# Fitting a nanobody to a polyketide cyclase

The target, a polyketide cyclase from a Paracoccaceae bacterium, poses a problem of mixed chemistry. At this site, its helices and strands place aliphatic and aromatic side chains close to serines, amides and charged groups. A binder has to cover the oily parts while paying for any polar group it takes out of water, and it has to do so with side chains that fit the space.

The target sequence, possibly one domain of the protein, is: MCSDFTSIRQNYDRALVAELPGGRTAYSYDGIDEFWMGLRASFPNAKFEVHHTIGLDEKMLSPRSAIRWSLSGKHDGLGAFGKPTGADVYIMGISHAEFGPRGIRREFTVFDEVAIWKQILLHSGEV

The starting binder is a nanobody (VHH) with this sequence: QVQLVESGGGLVRPGGSLRLSCAASGSPLLLFNLGWYRQAPGKQRELVARITVNGSTNYADSVKGRFTISRDNAKNAVYLQMNSLKPEDTAVYYCNAELVLRLRAEYWGQGTQVTVSS

Folding the sequences together gives this model.
């Protein structure tokens, strides 16, 4: 598959602002990439699924859309959530994007990082 | 869940036209780059046309000037207008949707047959 047709970086405005879980803000694609890569590195075989979408494309406003998604599987990689434990995890999240003429200008993602740690710790018996 | 359903395929004479449609049930396509791919028997699947969320388009060299991709976010659909069809355009055409967010997700339709022959 040609990277030029599927390059995710090309979907983002260079002047993007992203608000991520934990009060974290990214001002570049590299910041967004590092965040999501860290998550997926902890759960590399987990199934990502989009459950619902909603969109707003009003003539006088920038288009906006959101998805409710899940990531479910095992804690079987080394990433943002430390050494793999084999814990089964379920992560529910919402991501919202606002589009400008050069791509995504604003992105907002929420999911409960503490709940992920709780699931990991319950597996290990350390709650 | 994103589900894509293609329609509009069929049998057409060389030089004729078809319009393929792809609709997503229950899911707005605003967060997706959309595309059409095709696969002839015994050949690898190849990109035909792609349209981004911002409306930028890209075409395979073999279809430039003859095919036009478009999207209608209000109707939750993507279209491929195919003009001046040739026998070598015969293939199963697949709709593709790729989530534009860094979180990677990709969805495919089941395909629609296009046959160009006399």
């Amino acid at each position: 598959m040609c990277s030029d047709f599927t390059s995710i970086r090309q979907n983002y405005d260079r002047a993007l602002v992203a608000e991520l879980p934990g009060g974290r803000t990214a001002y570049s694609y590299d910041g967004i990439d590092e965040f999501w890569m860290g998550l997926r590195a902890s759960f590399p075989n987990a199934k990502f699924e989009v459950h619902h979408t909603i969109g707003l494309d009003e003539k006088m406003l920038s288009p906006r859309s959101a998805i409710r998604w899940s990531l479910s599987g095992k804690h079987d990689g080394l990433g943002a959530f430390g050494k793999p434990t084999g814990a089964d995890v379920y992560i529910m999240g919402i991501s919202h994007a606002e589009f400008g003429p050069r791509g995504i200008r604003r992105e907002f993602t929420v999911f409960d990082e503490v709940a992920i740690w709780k699931q990991i710790l319950l597996h290990s018996g350390e709650v | 869940q994103v589900q894509l359903v293609e329609s509009g395929g069929g049998l057409v004479r060389p030089g004729g036209s078809l319009r393929l449609s792809c609709a997503a049930s229950g899911s707005p396509l605003l967060l997706f780059n959309l595309g059409w791919y095709r696969q002839a028997p015994g050949k690898q699947r190849e990109l035909v046309a792609r349209i981004t969320v911002n409306g930028s388009t890209n075409y395979a060299d073999s279809v430039k000037g003859r095919f036009t991709i478009s999207r209608d976010n209000a109707k939750n659909a993507v279209y491929l207008q195919m003009n001046s069809l040739k026998p070598e355009d015969t293939a199963v055409y697949y709709c593709n949707a790729e989530l534009v967010l860094r979180l990677r997700a990709e969805y495919w339709g089941q395909g629609t047959q296009v046959t160009v022959s006399s």

All structures and binding effects described here are computed predictions, and none has been measured. In each trial a script mutates the incumbent, meaning the best design so far, and the variant is compared with it. Residues are numbered sequentially along each chain, without an antibody numbering scheme.

The starting nanobody relies mostly on its variable loops. CDR1 lies against the target's strands around Ser65 and Phe99, and CDR2 also meets Phe99. CDR3 touches both strand residues, such as Phe48 and Ile67, and helical ones, such as Asn11 and Trp36.

## Trial 1: Asn33Arg

The binder's Asn33, in CDR1, makes a hydrogen bond to target Asn11. The mutation replaces its small neutral amide with a long, positively charged arginine.

Predicted affinity falls sharply, and the starting design remains the incumbent. The variant has no reliable modelled pose, so its contacts cannot be read. One plausible explanation is that the guanidinium group is costly to bury beside a neutral residue that cannot balance its charge.

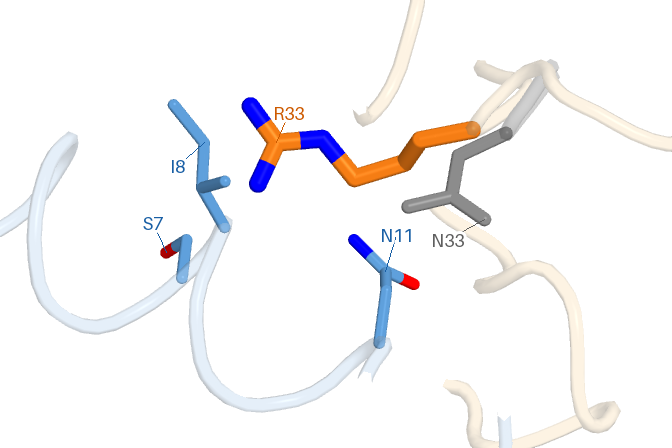
Asn33Arg is shown with the old side chain in gray, the new one in orange, and target Ser7, Ile8 and Asn11 in blue. The close-ups each come from a single predicted structure, whose polar contacts are dashed; the text counts only contacts that most of the models share.

## Trial 2: Leu99Met and Leu101Tyr

Two CDR3 leucines change together. Leu99, which rests against target Phe48 and Ile67, becomes a flexible methionine, while Leu101, also touching Ile67, becomes tyrosine.

Computed binding goes down a long way, and neither mutation is kept. The variant cannot be placed on the target with confidence. A rigid phenol ring may fit poorly where leucine sat, but the methionine could share the blame.

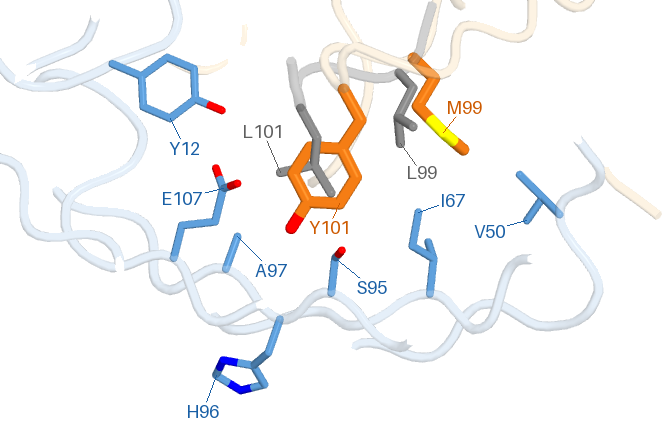
Leu101Tyr and Leu99Met appear with target residues including Val50, Ile67, Ser95 and Glu107.

## Trial 3: Leu101Lys

This time the binder's Leu101 changes alone, so that lysine replaces the side chain in contact with target Ile67.

The result is a steep fall in predicted affinity, and leucine stays. No dependable pose emerges. Lysine has a hydrocarbon stem, but it ends in a charge that prefers water, and pressing that group against isoleucine is probably expensive.

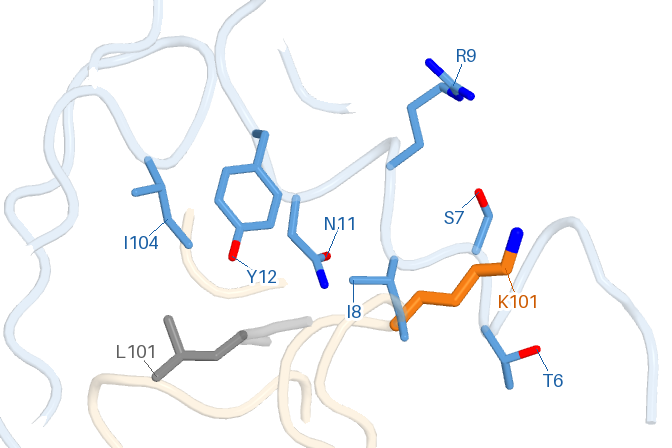
Leu101Lys, laid onto the earlier design's pose, is shown with target residues including Ile8, Asn11, Tyr12 and Ile104.

## Trial 4: Leu101Gln

Glutamine now replaces the same CDR3 leucine, offering target Ile67 a polar but uncharged neighbour.

Computed binding goes down, though less than with lysine, and the incumbent holds. The pose is again uncertain. Together, these single mutations suggest that polarity is unwelcome at position 101 and that a positive charge costs more than an amide.

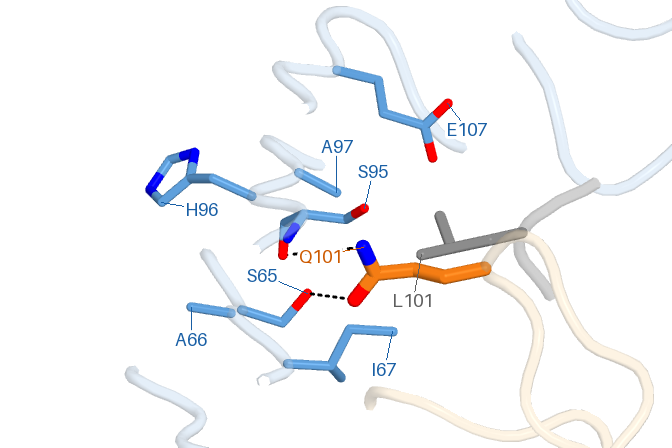
Leu101Gln is drawn with target residues including Ser65, Ile67, Ala97 and Glu107.

## Trial 5: Leu101Ala and Arg104Tyr

The binder's Leu101 is cut back to alanine, removing most of the side chain that meets target Ile67. Further along CDR3, Arg104, which only grazes target Phe48, becomes tyrosine.

Predicted affinity falls heavily, and the pair is discarded. There is no trustworthy pose to inspect. Alanine may be too short to reach the strand surface, although its effect cannot be separated from that of the tyrosine.

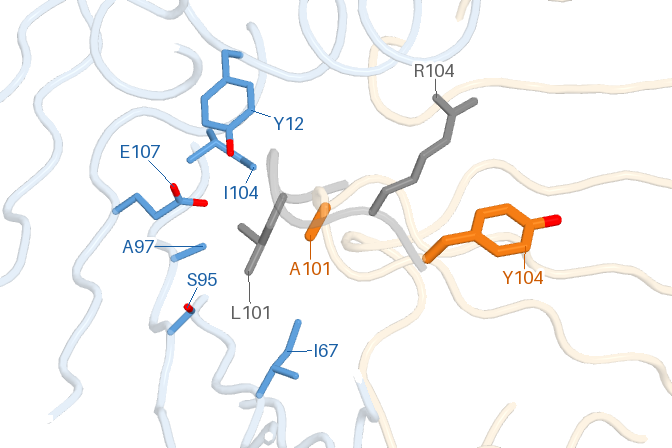
Leu101Ala and Arg104Tyr are shown with target residues including Tyr12, Ile67, Ala97 and Ile104.

## Trial 6: Leu31Ile and Asn54Gln

Leu31 in CDR1 lies against target Ser65, Ala66 and Phe99, and becomes its isomer, isoleucine. Asn54 in CDR2, which brushes the target from Gly100 to Gly103, lengthens to glutamine.

With these mutations computed binding goes down, so the incumbent is unchanged. The model settles on no clear placement. Both substitutions look conservative, yet moving a branch toward the backbone or extending an amide could disturb the fit, and either might be responsible.

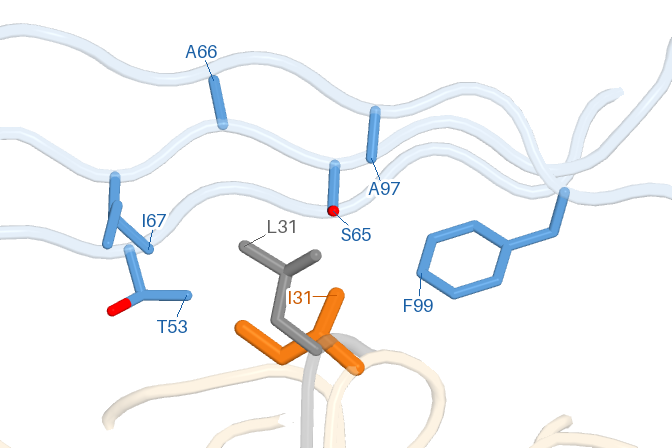
Leu31Ile appears with target residues including Ser65, Ala66 and Phe99.

## Trial 7: Arg102Phe

The binder's Arg102, in CDR3, lies against target Ile8, Tyr29, Ile32 and Trp36. It also forms a salt bridge with Asp33, a hydrogen bond to Tyr29 and a backbone hydrogen bond to Tyr12. Phenylalanine takes its place.

Predicted affinity falls, and arginine is retained. The variant's pose is unresolved, but a phenyl ring can make neither the salt bridge nor the side-chain hydrogen bond. It probably keeps the demands of a bulky residue without those rewards.

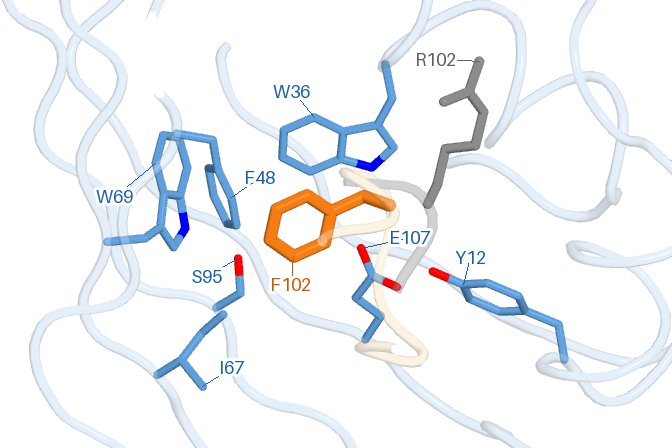
Arg102Phe is drawn with target residues including Tyr12, Trp36, Phe48 and Trp69.

## Trial 8: Leu30Phe

In CDR1, Leu30 sits on the target's strand residues Gly55 and Ser65. Phenylalanine keeps the position hydrophobic while making it larger and flatter.

Computed binding goes down markedly, and the mutation is dropped. With no credible pose, the reason is a guess. Lying on a glycine means approaching the target's backbone closely, and a phenyl ring may be the wrong shape for that space.

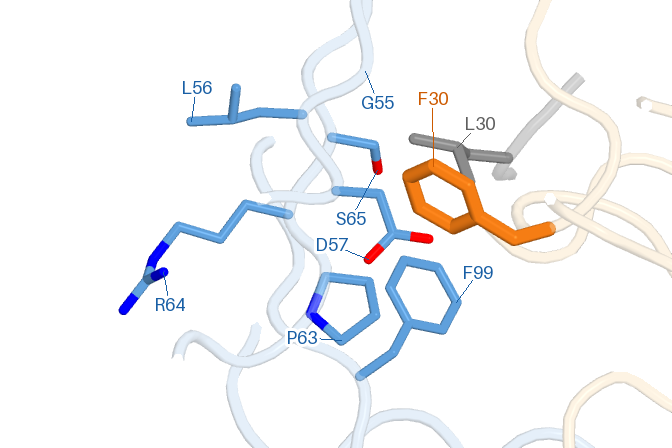
Leu30Phe is shown with target residues including Gly55, Pro63, Ser65 and Phe99.

## Trial 9: Leu31Gln and Arg50Glu

The binder's Leu31, against target Ser65, Ala66 and Phe99, becomes polar glutamine. Arg50 in CDR2, in faint contact with target Thr6, reverses its charge to become glutamate.

The pair lowers predicted affinity, leaving the starting design in place. Its binding geometry is uncertain. Losing hydrocarbon contact with target Phe99 is a reasonable explanation, but the charge reversal may matter too.

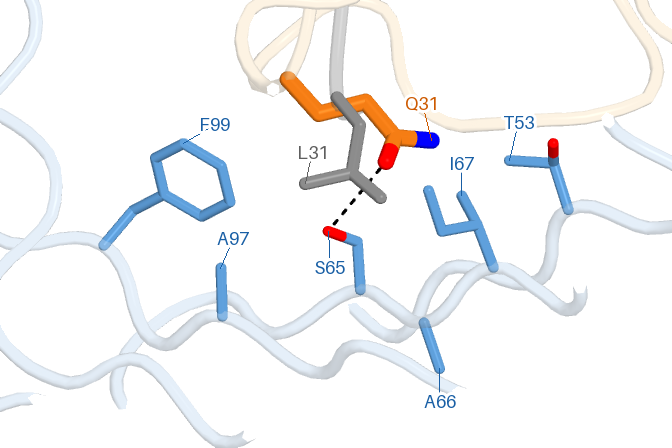
Leu31Gln appears with target residues including Thr53, Ser65, Ala66 and Phe99.

## Trial 10: Asn33Met

The binder's Asn33 becomes methionine, exchanging the amide that hydrogen-bonds to target Asn11 for a flexible, largely nonpolar chain.

Predicted affinity rises, and this variant becomes the incumbent. Met33 nestles against Ser7 and Asn11 on the target's first helix. CDR2 gains contacts as well: Thr52 and Val53 now touch target Asn11, and Val53 makes a backbone hydrogen bond to it.

Because the mutation comes alone, it earns the credit. Methionine probably covers the helix without the charge that arginine brought, while target Asn11 finds another hydrogen-bonding partner.

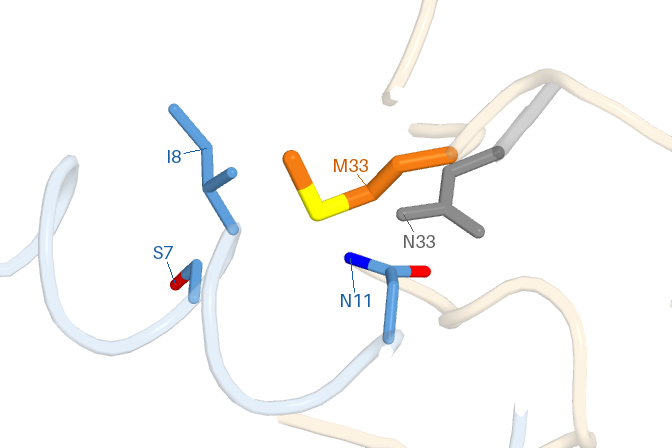
Asn33Met is shown with target Ser7, Ile8 and Asn11.

## Trial 11: Asn54Val and Arg102Gly

In the new incumbent, binder Asn54 hydrogen-bonds to the backbone of target Pro101 and touches target Arg102 and Gly103. It becomes valine. The binder's own Arg102, which pairs with target Asp33 and leans on Trp36, becomes glycine.

Computed binding goes up, and both mutations are carried forward with Met33. Val54 contacts target Gly103, while Gly102 only skims target Trp36 and Ser95. The pose shifts, bringing binder Glu98 and Val100 onto target Ile8 and binder Leu101 onto target Ser95, as CDR1 loses some contact through Pro28 and Leu30.

Glycine may free CDR3 to settle more comfortably, though valine could also contribute. A design can evidently lose a salt bridge and still improve in prediction.

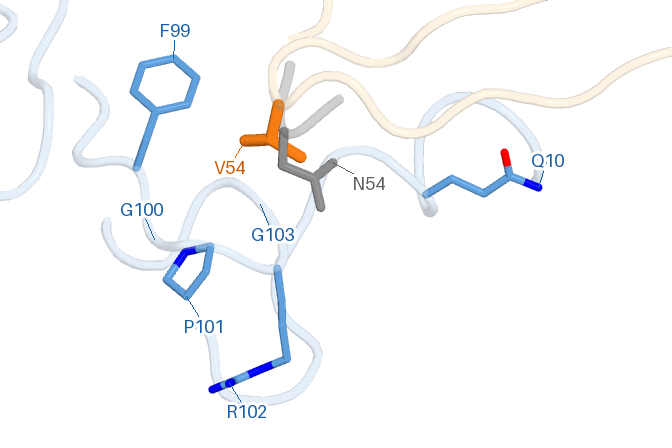
Asn54Val is drawn with target Gln10 and the stretch from Phe99 to Gly103.

## Trial 12: Leu31Val and Val54Ser

Binder Leu31, now touching target Ser65 and Phe99, shortens to valine. Binder Val54, against target Gly103, becomes serine.

Predicted affinity is essentially unchanged, so the incumbent stays. Val31 keeps target Phe99 but loses Ser65, and Ser54 meets target Arg102. Binder Leu30 picks up target Pro63 and Ser65, and binder Pro28 regains target Ile54. These neighbours may compensate for the shorter side chains.

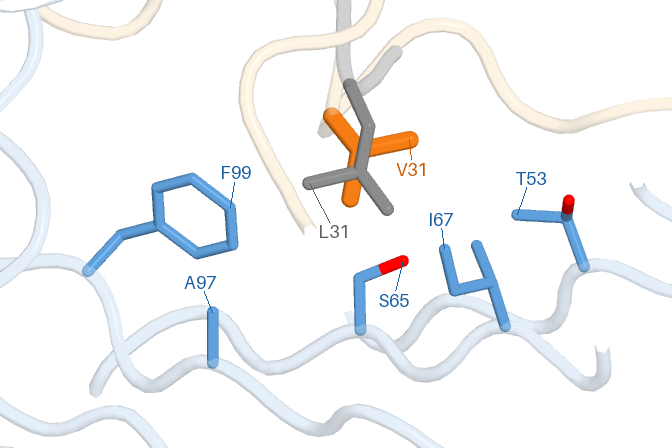
Leu31Val appears with target residues including Ser65, Ile67 and Phe99.

## Trial 13: Glu98Thr and Leu101Ile

In CDR3, Glu98 touches target Ile8 and becomes threonine. Leu101, lying across the target's strand residues Ile67, Ser95, His96, Ala97 and Glu107, becomes isoleucine.

This pair raises predicted affinity and joins the incumbent. Thr98 hydrogen-bonds to target Ser3 and contacts both Phe5 and Ile8. Ile101 keeps the partners that leucine had, while binder Arg104 loses its contact with target Ile8.

Threonine seems suited to this mixed patch, with a hydroxyl for the serine and a methyl group for the hydrophobic residues. The new contacts belong to it, but isoleucine may also fit better, and the trial does not separate them.

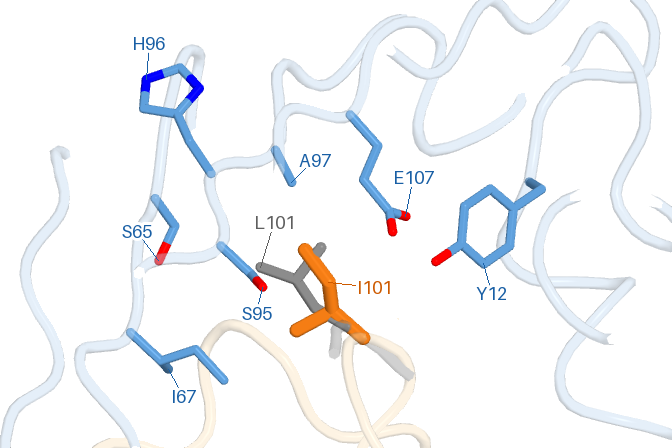
Leu101Ile is shown with target residues including Ile67, Ser95, His96, Ala97 and Glu107.

## Trial 14: Thr98Glu and Gly102Arg

Two CDR3 positions return to their starting residues. Thr98, which engages target Ser3, Phe5 and Ile8, becomes glutamate, and Gly102, scarcely touching target Trp36, becomes arginine.

Computed binding goes down steeply, and the incumbent keeps threonine and glycine. Arg102 recovers its salt bridge to target Asp33 and its hydrogen bond to Tyr29, and touches Ile8 and Trp36. Glu98, however, retains only target Ile8, and binder Ile101 leaves target Ile67, His96 and Ala97 while gaining Trp36.

Accommodating arginine may pull the loop off the strands, and losing threonine's interactions may add to the cost. The restored salt bridge does not make up the difference.

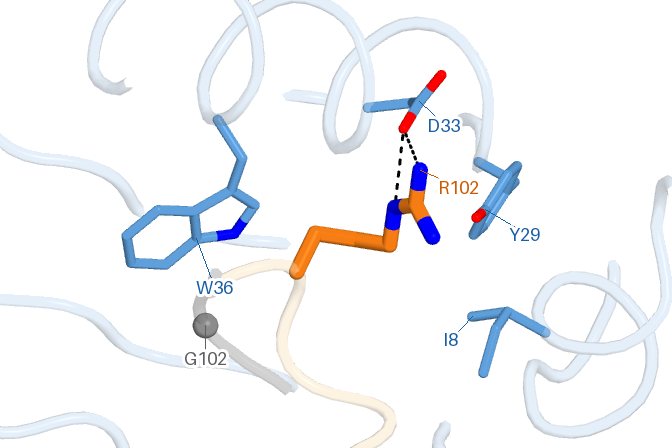
Gly102Arg is drawn with target Ile8, Tyr29, Asp33 and Trp36.

## Trial 15: Leu30His and Glu106Trp

Binder Leu30, resting on target Gly55, becomes histidine. Tryptophan replaces Glu106 in CDR3, which touches target Cys2 and Phe5 and hydrogen-bonds to the side chain and backbone of Ser3.

Computed binding holds about level, and neither mutation is adopted. His30 still meets target Gly55. Trp106 covers target Cys2, Ser3 and Phe5 and hydrogen-bonds to the backbone of Met1. Binder Arg50 gains a salt bridge with target Asp4, and binder Asn96 a hydrogen bond to Ser3, but Ile101 loses target His96 and Ala97. The gains and losses may roughly cancel.

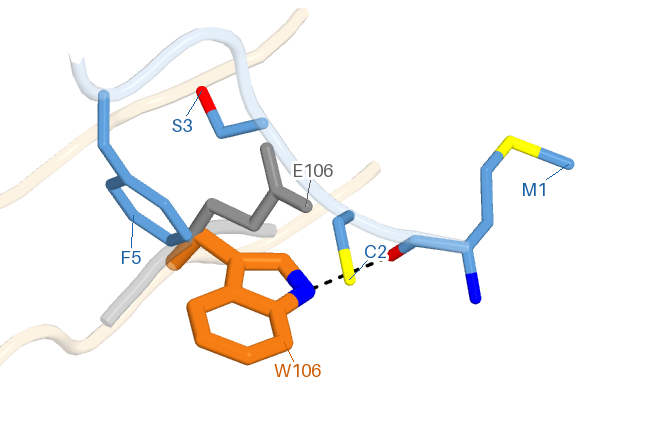
Glu106Trp appears with target Met1, Cys2, Ser3 and Phe5.

## Trial 16: Gly102Phe and Leu103Phe

Adjacent CDR3 residues both become phenylalanine. Gly102 has only a glancing contact with target Trp36, whereas Leu103 sits among target Trp36, Arg40, Phe48 and Leu71.

Predicted affinity falls far below that of the incumbent, which stands. Phe102 reaches target Trp36, Leu39 and Phe48, but Phe103 keeps only Arg40. Binder Ile101 loses target His96 and Ala97, and binder Arg104 comes close to the like charge of target Arg40. The rings probably compete for space that leucine filled well, distorting the loop.

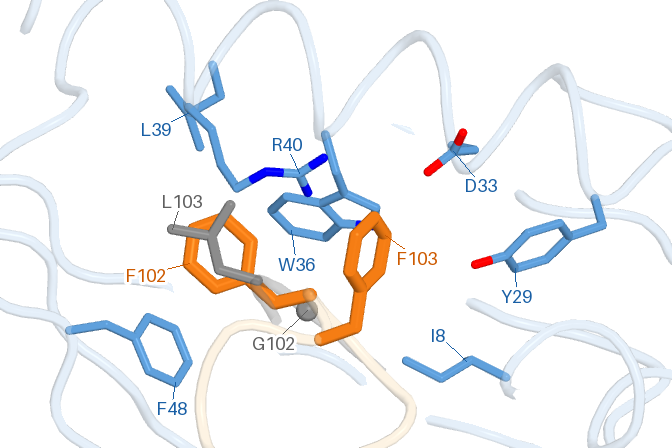
Leu103Phe and Gly102Phe are shown with target residues including Trp36, Leu39, Arg40 and Phe48.

## Trial 17: Gly55Val and Thr98Tyr

The binder's Gly55, in CDR2, has no lasting contact with the target and becomes valine. Binder Thr98, hydrogen-bonded to target Ser3 and touching Phe5 and Ile8, becomes tyrosine.

Computed binding goes down by a wide margin, and both mutations are rejected. Tyr98 touches only target Ile8, perhaps because its hydroxyl sits too far out to replace threonine's. Val55 still makes no steady contact, so any harm it does, for example by straining CDR2, is not explained by the contacts.

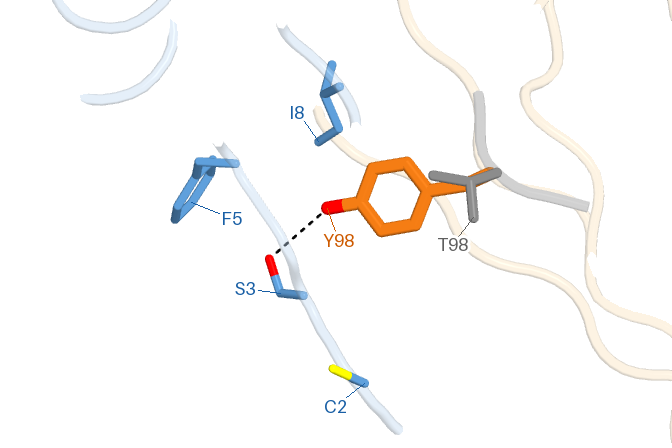
Thr98Tyr is drawn with target Cys2, Ser3, Phe5 and Ile8.

## The final design

The best design is the one from trial 13, carrying Asn33Met, Asn54Val, Glu98Thr, Leu101Ile and Arg102Gly. Its predicted affinity is far above that of the start, and its interface is modelled with confidence.

Its sequence is: QVQLVESGGGLVRPGGSLRLSCAASGSPLLLFMLGWYRQAPGKQRELVARITVVGSTNYADSVKGRFTISRDNAKNAVYLQMNSLKPEDTAVYYCNATLVIGLRAEYWGQGTQVTVSS

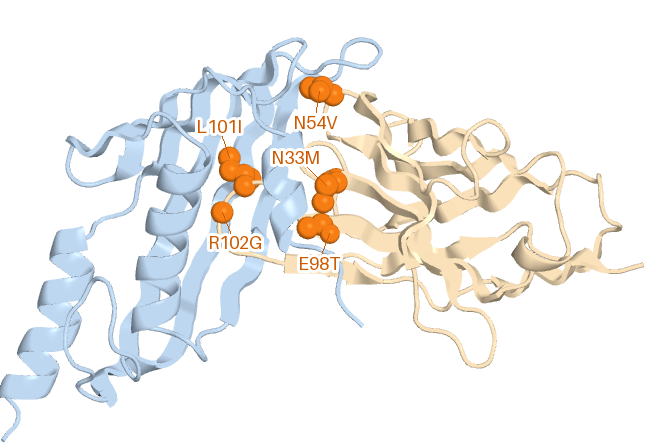
The final complex shows the target in pale blue and the binder in pale orange, with side chains that differ from the start as orange spheres.

## What this target wants from a binder

The predictions favor medium-sized aliphatic side chains in CDR3. Binder position 101 has the strongest evidence: leucine or isoleucine suits the strands around target Ile67, whereas lysine and glutamine each lower predicted affinity. Binder Leu99 and Leu103 cover target Phe48, with Leu103 also reaching Trp36. Glycine is favored at binder position 102, although it was only tested alongside other mutations.

Along the target's first helix and N-terminus, the predictions favor neutral residues that fit closely: methionine at binder position 33 and, less certainly, threonine at 98. Polar interactions surround them in the model, linking binder Val53 to target Asn11, binder Glu106 to target Ser3, and binder Arg104 to target Asp33. Leucines serve at binder positions 30 and 31, though these, like 54 and 106, tolerate some paired changes.

The changes to avoid are positive charge at binder positions 33 and 101, phenylalanine at 30 and 102, and probably large rings at 98, 101 and 103. Overall, the predictions favor keeping CDR3 seated on the strands over adding a salt bridge or a larger side chain that may displace it.